Side-chain changes in a helical minibinder against Q9K998

Target, UniProt Q9K998: MAKEPLIRVLLIEDDPMVQEVNRMFVEKLSGFTIVGTTATGEEGMVKTRELQPDLILLDIFMPKQDGLSFIKQIREQYIDVDIIAVTAANDTKTIKTLLRYGVMDYLVKPFTFERLKAALTQYEEMFRKMQKEAELSQDSLDEMIKQKQAQANMDDLPKGLHAHTLQQVIERLEELDEPKSAEEIGRDVGLARVTVRRYLNYLESVGQVEMDLTYGSIGRPIQTYKLKQG

Starting binder, 90 residues: TPEVEDLIDQMEKMIDLLEEKLERAEENPDDPEKVKRLEHVIIGLANMIYTLAEEAKSNPDDPEAVQRLKDLAERIRDLAKKIKELVKRS

Computed backbone of the complex, before any changes:
């Protein structure tokens, strides 16, 4: 029986020593091979077209062209490649933008081998599943996309948020017939109002939750939340 | 194994370069961004050394690799102390 083909990875990182660390991490894992390395986004675009990698490991912070501009160009030109982003700590605005551009995962520097291994292992599982299906039904494809977005939100949350707690909030939102306040959701899941609002604000920022204002008590609007319908 | 030996050789070359770059940074403090990038590389090498050392403990068939990893770990600890001092001064 033939073994499954290696996942072809392009590294885009301007610092040659950081590039070598990332290369060592990827090469330690079976199932992956480095097909190229580049130091700039411009060279990255050329190499992406030339090499047609399956996955790009992209450092967002590059001196001449920021990585967000690279991702934007990839998506605008409809280049079919998956991206795992590497970013500096405390880039919450950048993380929100990365999620909107559909990166598979993001890693905050400095990261451990175990963190990169987790991201690549998860990616490999999804990659192999999609290759084995001869044809995807619309329902199967929709479920894969929904699961990927939920898992990315849970694995690399902003500092101070936890995946288990986020899942509890999502599950409660899925059960709602009508929008509810953060206080009401908090009572249902056993969390303080302030804590639940942090999770709800995150979910709104990534496009999974809608906030609405309800006017009915003593001149003060009440913020209510529900899952976004698509 | 040949794959482990290649990784150790590569890390040793990178540590040689790190030692040289930190010496220059101590003499000519400059771009804090460059110092932070060195910190990232040091942490990554430390993590790989730790990973390989843990694997070597589970399968003790290459005592020379274990000794080389211990030597590299000591050099990395010294570099980590130097980078912390440089970060304090900048």
């Amino acid at each position: 029986m033939a073994k499954e083909p290696l996942i072809r990875v392009l590294l885009i990182e301007d610092d040659p020593m950081v590039q070598e660390v990332n290369r060592m991490f990827v090469e330690k894992l079976s199932g992956f091979t480095i097909v190229g390395t580049t130091a700039t986004g411009e060279e990255g675009m050329v190499k992406t077209r030339e090499l047609q990698p399956d996955l790009i490991l992209l450092d967002i912070f590059m001196p001449k062209q920021d990585g967000l501009s690279f991702i934007k160009q990839i998506r605008e030109q409809y280049i079919d490649v998956d991206i795992i982003a590497v970013t500096a700590a405390n880039d919450t605005k950048t993380i929100k933008t990365l999620l909107r551009y559909g990166v598979m995962d993001y890693l905050v520097k400095p990261f451990t081998f175990e963190r990169l291994k987790a991201a690549l292992t998860q990616y490999e599982e999804m990659f192999r599943k999609m290759q084995k299906e001869a044809e995807l039904s619309q329902d199967s494809l929709d479920e894969m996309i929904k699961q990927k977005q939920a898992q990315a939100n849970m694995d690399d949350l902003p500092k101070g948020l936890h995946a288990h707690t986020l899942q509890q909030v999502i599950e409660r939102l899925e059960e709602l017939d009508e929008p509810k306040s953060a206080e009401e959701i908090g009572r249902d899941v056993g969390l303080a109002r302030v804590t639940v609002r942090r999770y709800l604000n995150y979910l709104e920022s990534v496009g999974q939750v809608e906030m609405d204002l309800t006017y009915g008590s003593i001149g003060r609007p009440i913020q209510t939340y529900k899952l976004k319908q698509g | 194994t040949p794959e482990v030996e290649d990784l150790i050789d590569q890390m040793e070359k990178m540590i040689d370069l790190l030692e040289e770059k930190l010496e220059r940074a101590e003499e000519n403090p400059d771009d804090p961004e460059k110092v932070k990038r060195l910190e990232h590389v040091i942490i990554g090498l430390a993590n790989m050394i730790y990973t390989l050392a843990e694997e070597a403990k589970s399968n003790p068939d290459d005592p020379e690799a274990v000794q080389r990893l211990k030597d590299l770990a000591e050099r990395i600890r010294d570099l980590a102390k130097k980078i912390k001092e440089l970060v304090k001064r900048s």

The site on the target combined a helical face (Met17, Val18, Val21, Met24, Phe25) with a loop running from Lys109 to Thr112 and the Phe113 just beyond it. Charged target residues, including Glu20, Glu27 and Lys28, bordered this largely hydrophobic surface. The binder's first helix lay along the helical face, while its second reached both that face and the loop. All structures and binding effects described here were computed, not measured.

1. The Asn47→Ala candidate was predicted to bind about as well as the start. In the binder's second helix, Asn47 had rested against target Thr112 and hydrogen-bonded to the backbone of target Phe113. Alanine only grazed Phe113, so that bond was apparently dispensable, or offset by gains such as a hydrogen bond from binder His40 to target Asn22. The start remained the running best.

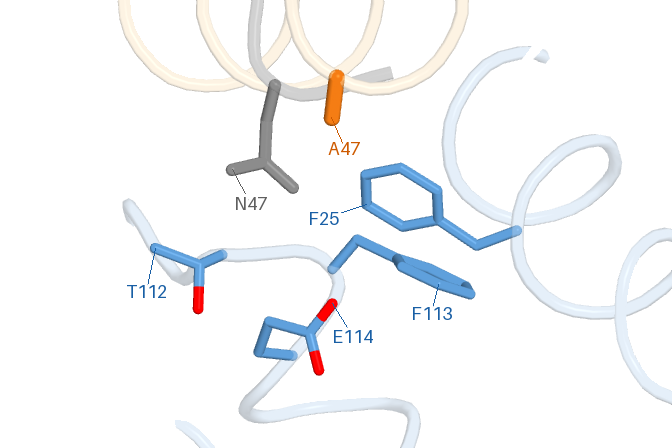
Asn47→Ala, with the old side chain in gray, the new one in orange, and target Phe25, Thr112, Phe113 and Glu114 in blue. Throughout, dashed lines are the polar contacts of just the one model drawn; the text follows the consensus of the predictions, so the two can differ.

2. Under Ile43→Leu, modelled affinity held steady. This second-helix position kept its contact with target Pro110, and leucine also reached target Gln223. The two similarly sized hydrophobic side chains seemed interchangeable here, and the change was not kept.

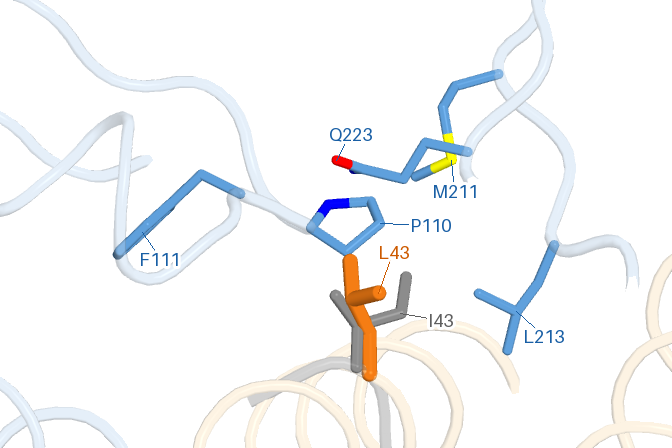
Ile43→Leu near target Pro110, Phe111 and Gln223, with the old binder overlaid on the new pose.

3. The model suggested that Asn47→Ser greatly enhanced recognition of the target. Like asparagine, serine touched target Thr112 and hydrogen-bonded to the Phe113 backbone. Elsewhere, binder Met14 and Leu45 met target Val21, and binder His40 bonded to the backbone of target Phe111. A shorter side chain that preserved the hydrogen bond may have let the helices seat more closely. This candidate became the running best.

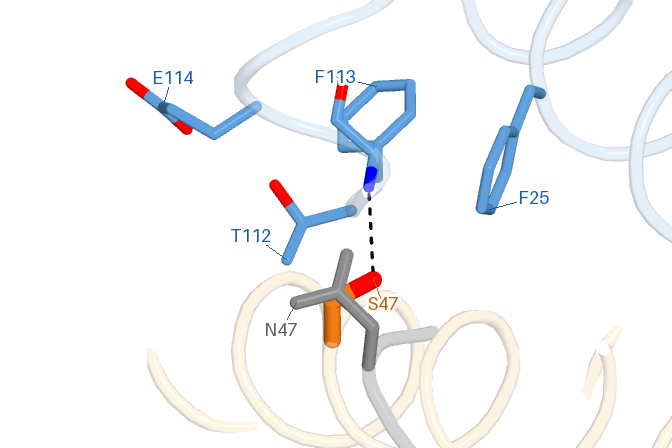
Asn47→Ser beside target Phe25, Thr112, Phe113 and Glu114.

4. The Gln10→Arg/Gly44→Phe candidate was expected to bind about as well as the running best. On the first helix, Arg10 kept glutamine's contact with target Met24 and added salt bridges to target Glu20 and Glu27. On the second, Gly44 had scarcely reached target Val21, Phe25 and Phe111, whereas phenylalanine pressed against them and extended to Thr112, Phe113 and Leu116. The added contacts brought no clear predicted benefit, and neither change was carried forward.

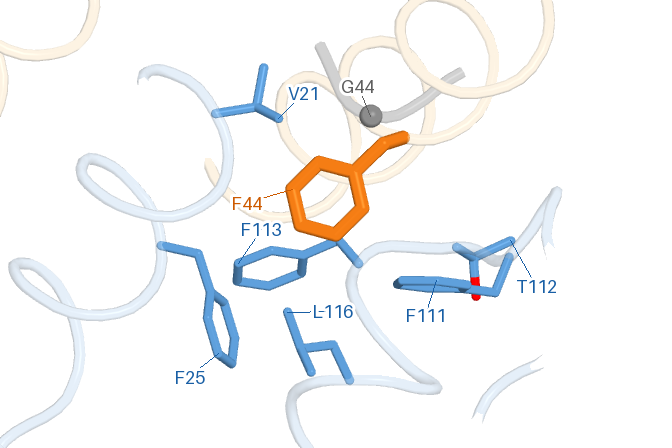
Gly44→Phe among target Val21, Phe25, Phe111, Phe113 and Leu116.

5. Under Arg37→Met/Met48→Trp, both in the second helix, computed affinity fell sharply. Met37 gave up arginine's salt bridges to target Asp14 and Asp15, lying instead against target Asp15, Met17 and Val18. Trp48 retained methionine's contacts with target Phe25, Lys28 and Phe113 and added Met24. Lost charge pairing or the bulk of the indole could have been responsible, and the pair was dropped.

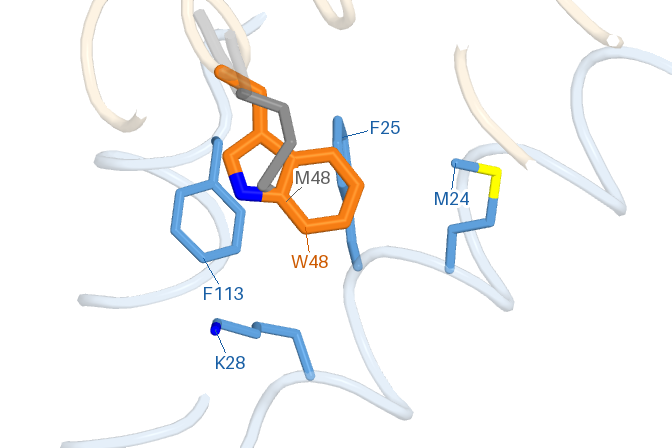
Met48→Trp near target Met24, Phe25, Lys28 and Phe113, with the old binder overlaid on the new pose.

6. The model suggested that Val41→Met severely hindered recognition. Binder Val41 had sat against target Met17, Val18 and Val21, but with methionine the binder could not be placed reliably. A longer side chain may not have fitted this snug spot, although no dependable structure supported that reading. Valine stayed.

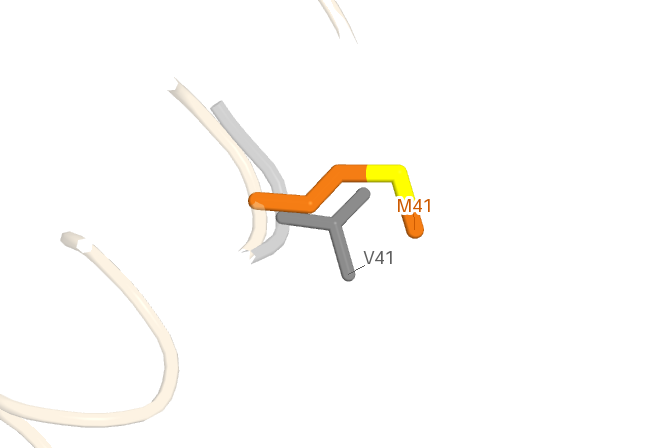
Val41→Met with the old binder overlaid on the new pose and no target residue close enough to draw.

7. The Gln10→Arg/Gly44→Met candidate was predicted to bind better. Binder Arg10 again paired with target Glu20 and Glu27, despite the nearby positive charge of target Arg23. Met44 filled the space glycine had left beside target Val21, Phe25 and Phe111. Candidate 4 differed only at position 44, so methionine suited it better than phenylalanine, perhaps because a flexible chain adapts more easily than a rigid ring. Arginine's own contribution was not isolated. Both changes entered the running best.

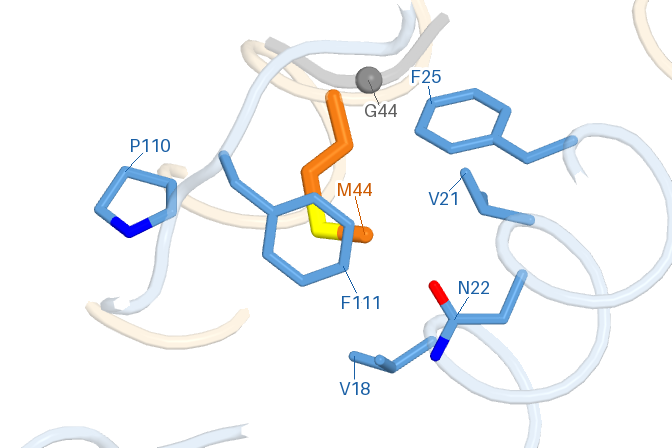
Gly44→Met among target Val21, Phe25, Pro110 and Phe111.

8. Under Met14→Tyr/Leu45→Asn, predicted affinity dropped steeply. First-helix Met14 had lain against target Met17 and Glu20, while second-helix Leu45 had brushed target Val21 and Met24. The new complex was too uncertain for its contacts to be read. A bulky ring at 14 or a polar amide at 45 could have disturbed hydrophobic packing, and neither was kept.

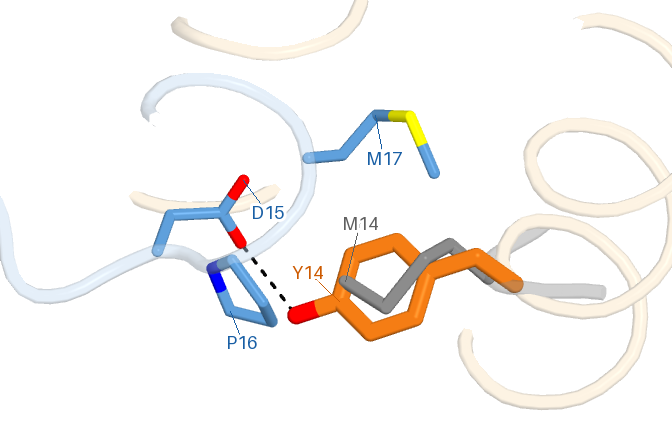
Met14→Tyr near target Asp15, Pro16 and Met17, with the old binder overlaid on the new pose.

9. The model suggested that Arg37→Ala/Met48→Val hindered recognition. Binder Arg37 was by then only skimming target Asp15, as did alanine. Binder Met48 had spanned target Met24, Phe25 and Lys28, whereas valine reached only Phe25. That lost packing seemed the likelier cause, though the changes were not tested separately. The running best stood.

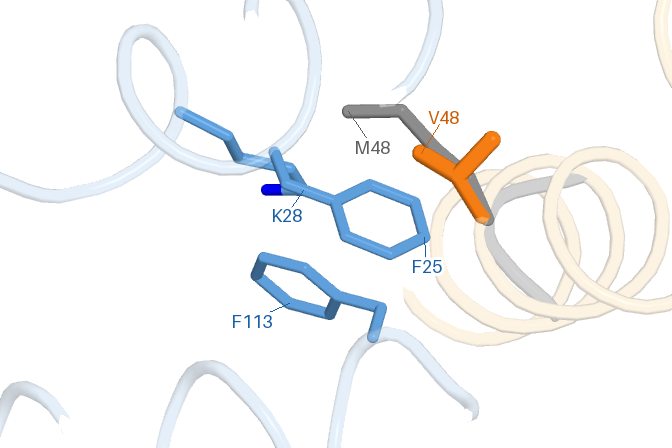
Met48→Val near target Phe25, Lys28 and Phe113, with the old binder overlaid on the new pose.

10. The Arg10→Asp/Ile43→Phe/Met48→Trp candidate was expected to bind far worse. Asp10 exchanged the salt bridges with target Glu20 and Glu27 for pairing with target Lys28. Phe43 extended isoleucine's contact with target Pro110 to Phe111 and Thr112, and Trp48 added target Phe113. Meanwhile, binder Leu7 and Met11 came away from target Met24. The charge reversal or the large indole may have displaced the first helix, and all three changes were discarded.

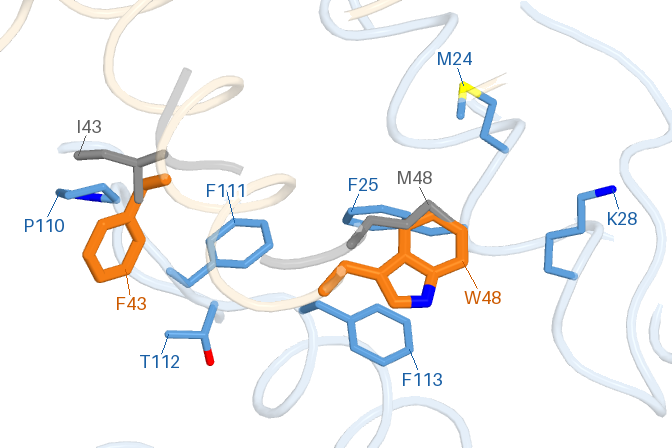
Met48→Trp and Ile43→Phe with target Met24, Phe25, Lys28, Pro110 and Phe113.

11. Under His40→Trp/Met48→Leu/Thr51→Tyr, all in the second helix, computed affinity went up. Trp40 lay against target Lys109 and Pro110, as histidine had. Leu48 kept target Met24 and Phe25 and traded Lys28 for Phe113. Tyr51 lost threonine's hydrogen bond to target Glu114 but covered target Lys28, Phe113 and Glu114. The set plausibly gave a better hydrophobic fit, though no single change could be credited. It became the running best.

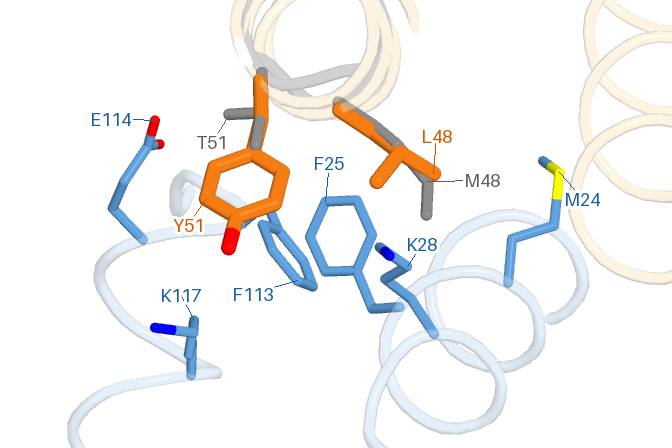
Met48→Leu and Thr51→Tyr with target Met24, Phe25, Lys28, Phe113 and Glu114.

12. The model suggested that Ile43→Phe had little effect on recognition. Where isoleucine had touched only target Pro110, phenylalanine also met target Thr112, Leu213 and Pro221 through Gln223, with a backbone hydrogen bond to target Tyr215. The contacts did not explain why this wider footprint failed to help. Isoleucine stayed.

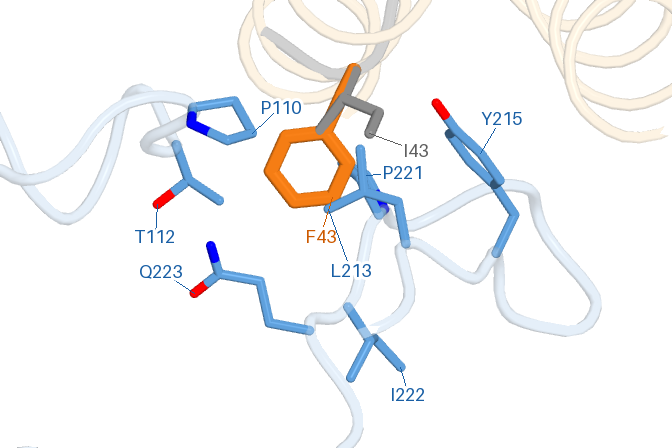
Ile43→Phe near target Pro110, Thr112, Leu213, Tyr215 and Gln223, with the old binder overlaid on the new pose.

13. The Lys21→Ile/Leu45→Met candidate was predicted to bind about equally. In the binder's first helix, Ile21 touched target Met17 just as lysine had, and on the second, Met45 made firmer contact with target Val21 than leucine had. Binder Leu18 replaced Leu17 against target Met17, suggesting that packing was mostly redistributed. Neither change was kept.

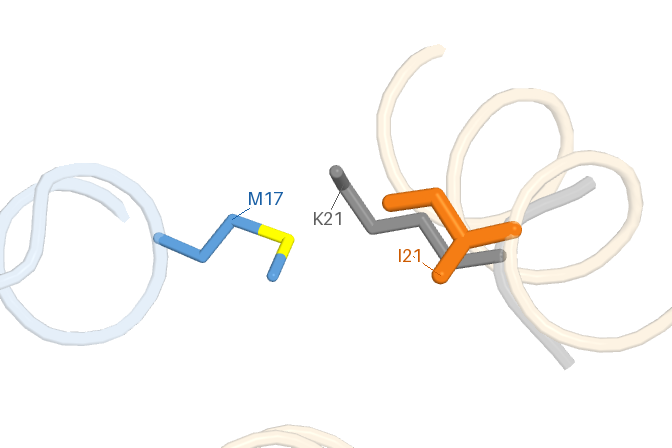
Binder Lys21→Ile beside target Met17.

14. Under Arg37→Asn/Leu45→Tyr, modelled affinity went far down. Asn37 hydrogen-bonded to target Asp15, and Tyr45 leaned on target Val21 and Met24, where the old side chains had made only glancing contact. However, binder Val41 lost target Val18, and binder Met44 lost target Pro110. The tyrosine may have pushed the second helix out of position, but an effect of Asn37 could not be excluded. The pair was dropped.

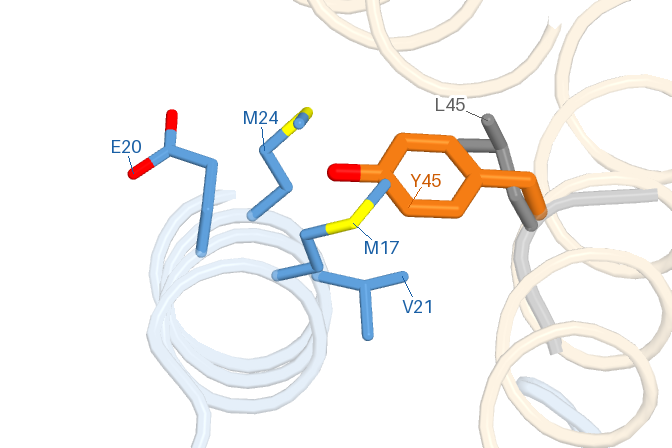
Leu45→Tyr near target Met17, Glu20, Val21 and Met24, with the old binder overlaid on the new pose.

The best design overall was candidate 11, carrying Gln10→Arg/His40→Trp/Gly44→Met/Asn47→Ser/Met48→Leu/Thr51→Tyr. It was predicted to bind far better than the start, with a confidently modelled interface.

Final binder: TPEVEDLIDRMEKMIDLLEEKLERAEENPDDPEKVKRLEWVIIMLASLIYYLAEEAKSNPDDPEAVQRLKDLAERIRDLAKKIKELVKRS

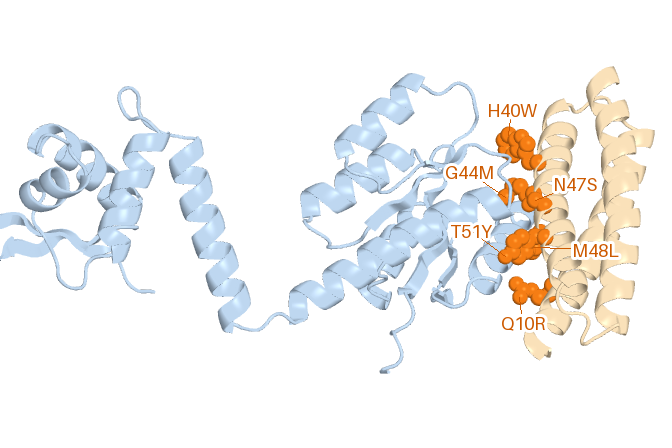
The final complex, with the target in pale blue, the binder in pale orange and the side chains that differ from the start as orange spheres.

Against this target, the predictions favored moderately sized hydrophobic side chains along the middle of the binder's second helix: Val41 on target Met17 and Val18, Met44 among target Val21, Phe25 and Phe111, and Leu48 on target Met24, Phe25 and Phe113. Small, polar Ser47, bonded to the target's Phe113 backbone, gave the only gain traceable to a single change. Aromatic Trp40 and Tyr51 flanked this core, while the first helix covered target Met17 and Met24. At the edges, binder Arg10 paired with target Glu20 and Glu27, and binder Glu55 with target Lys28.

Binder position 43 accepted leucine or phenylalanine without benefit, so extra contacts alone were a poor guide. The predictions disfavored methionine at 41. They also disfavored combinations containing tryptophan or valine at 48, asparagine or tyrosine at 45, tyrosine at 14, aspartate at 10 or a replacement for Arg37, although none of those changes was tested alone.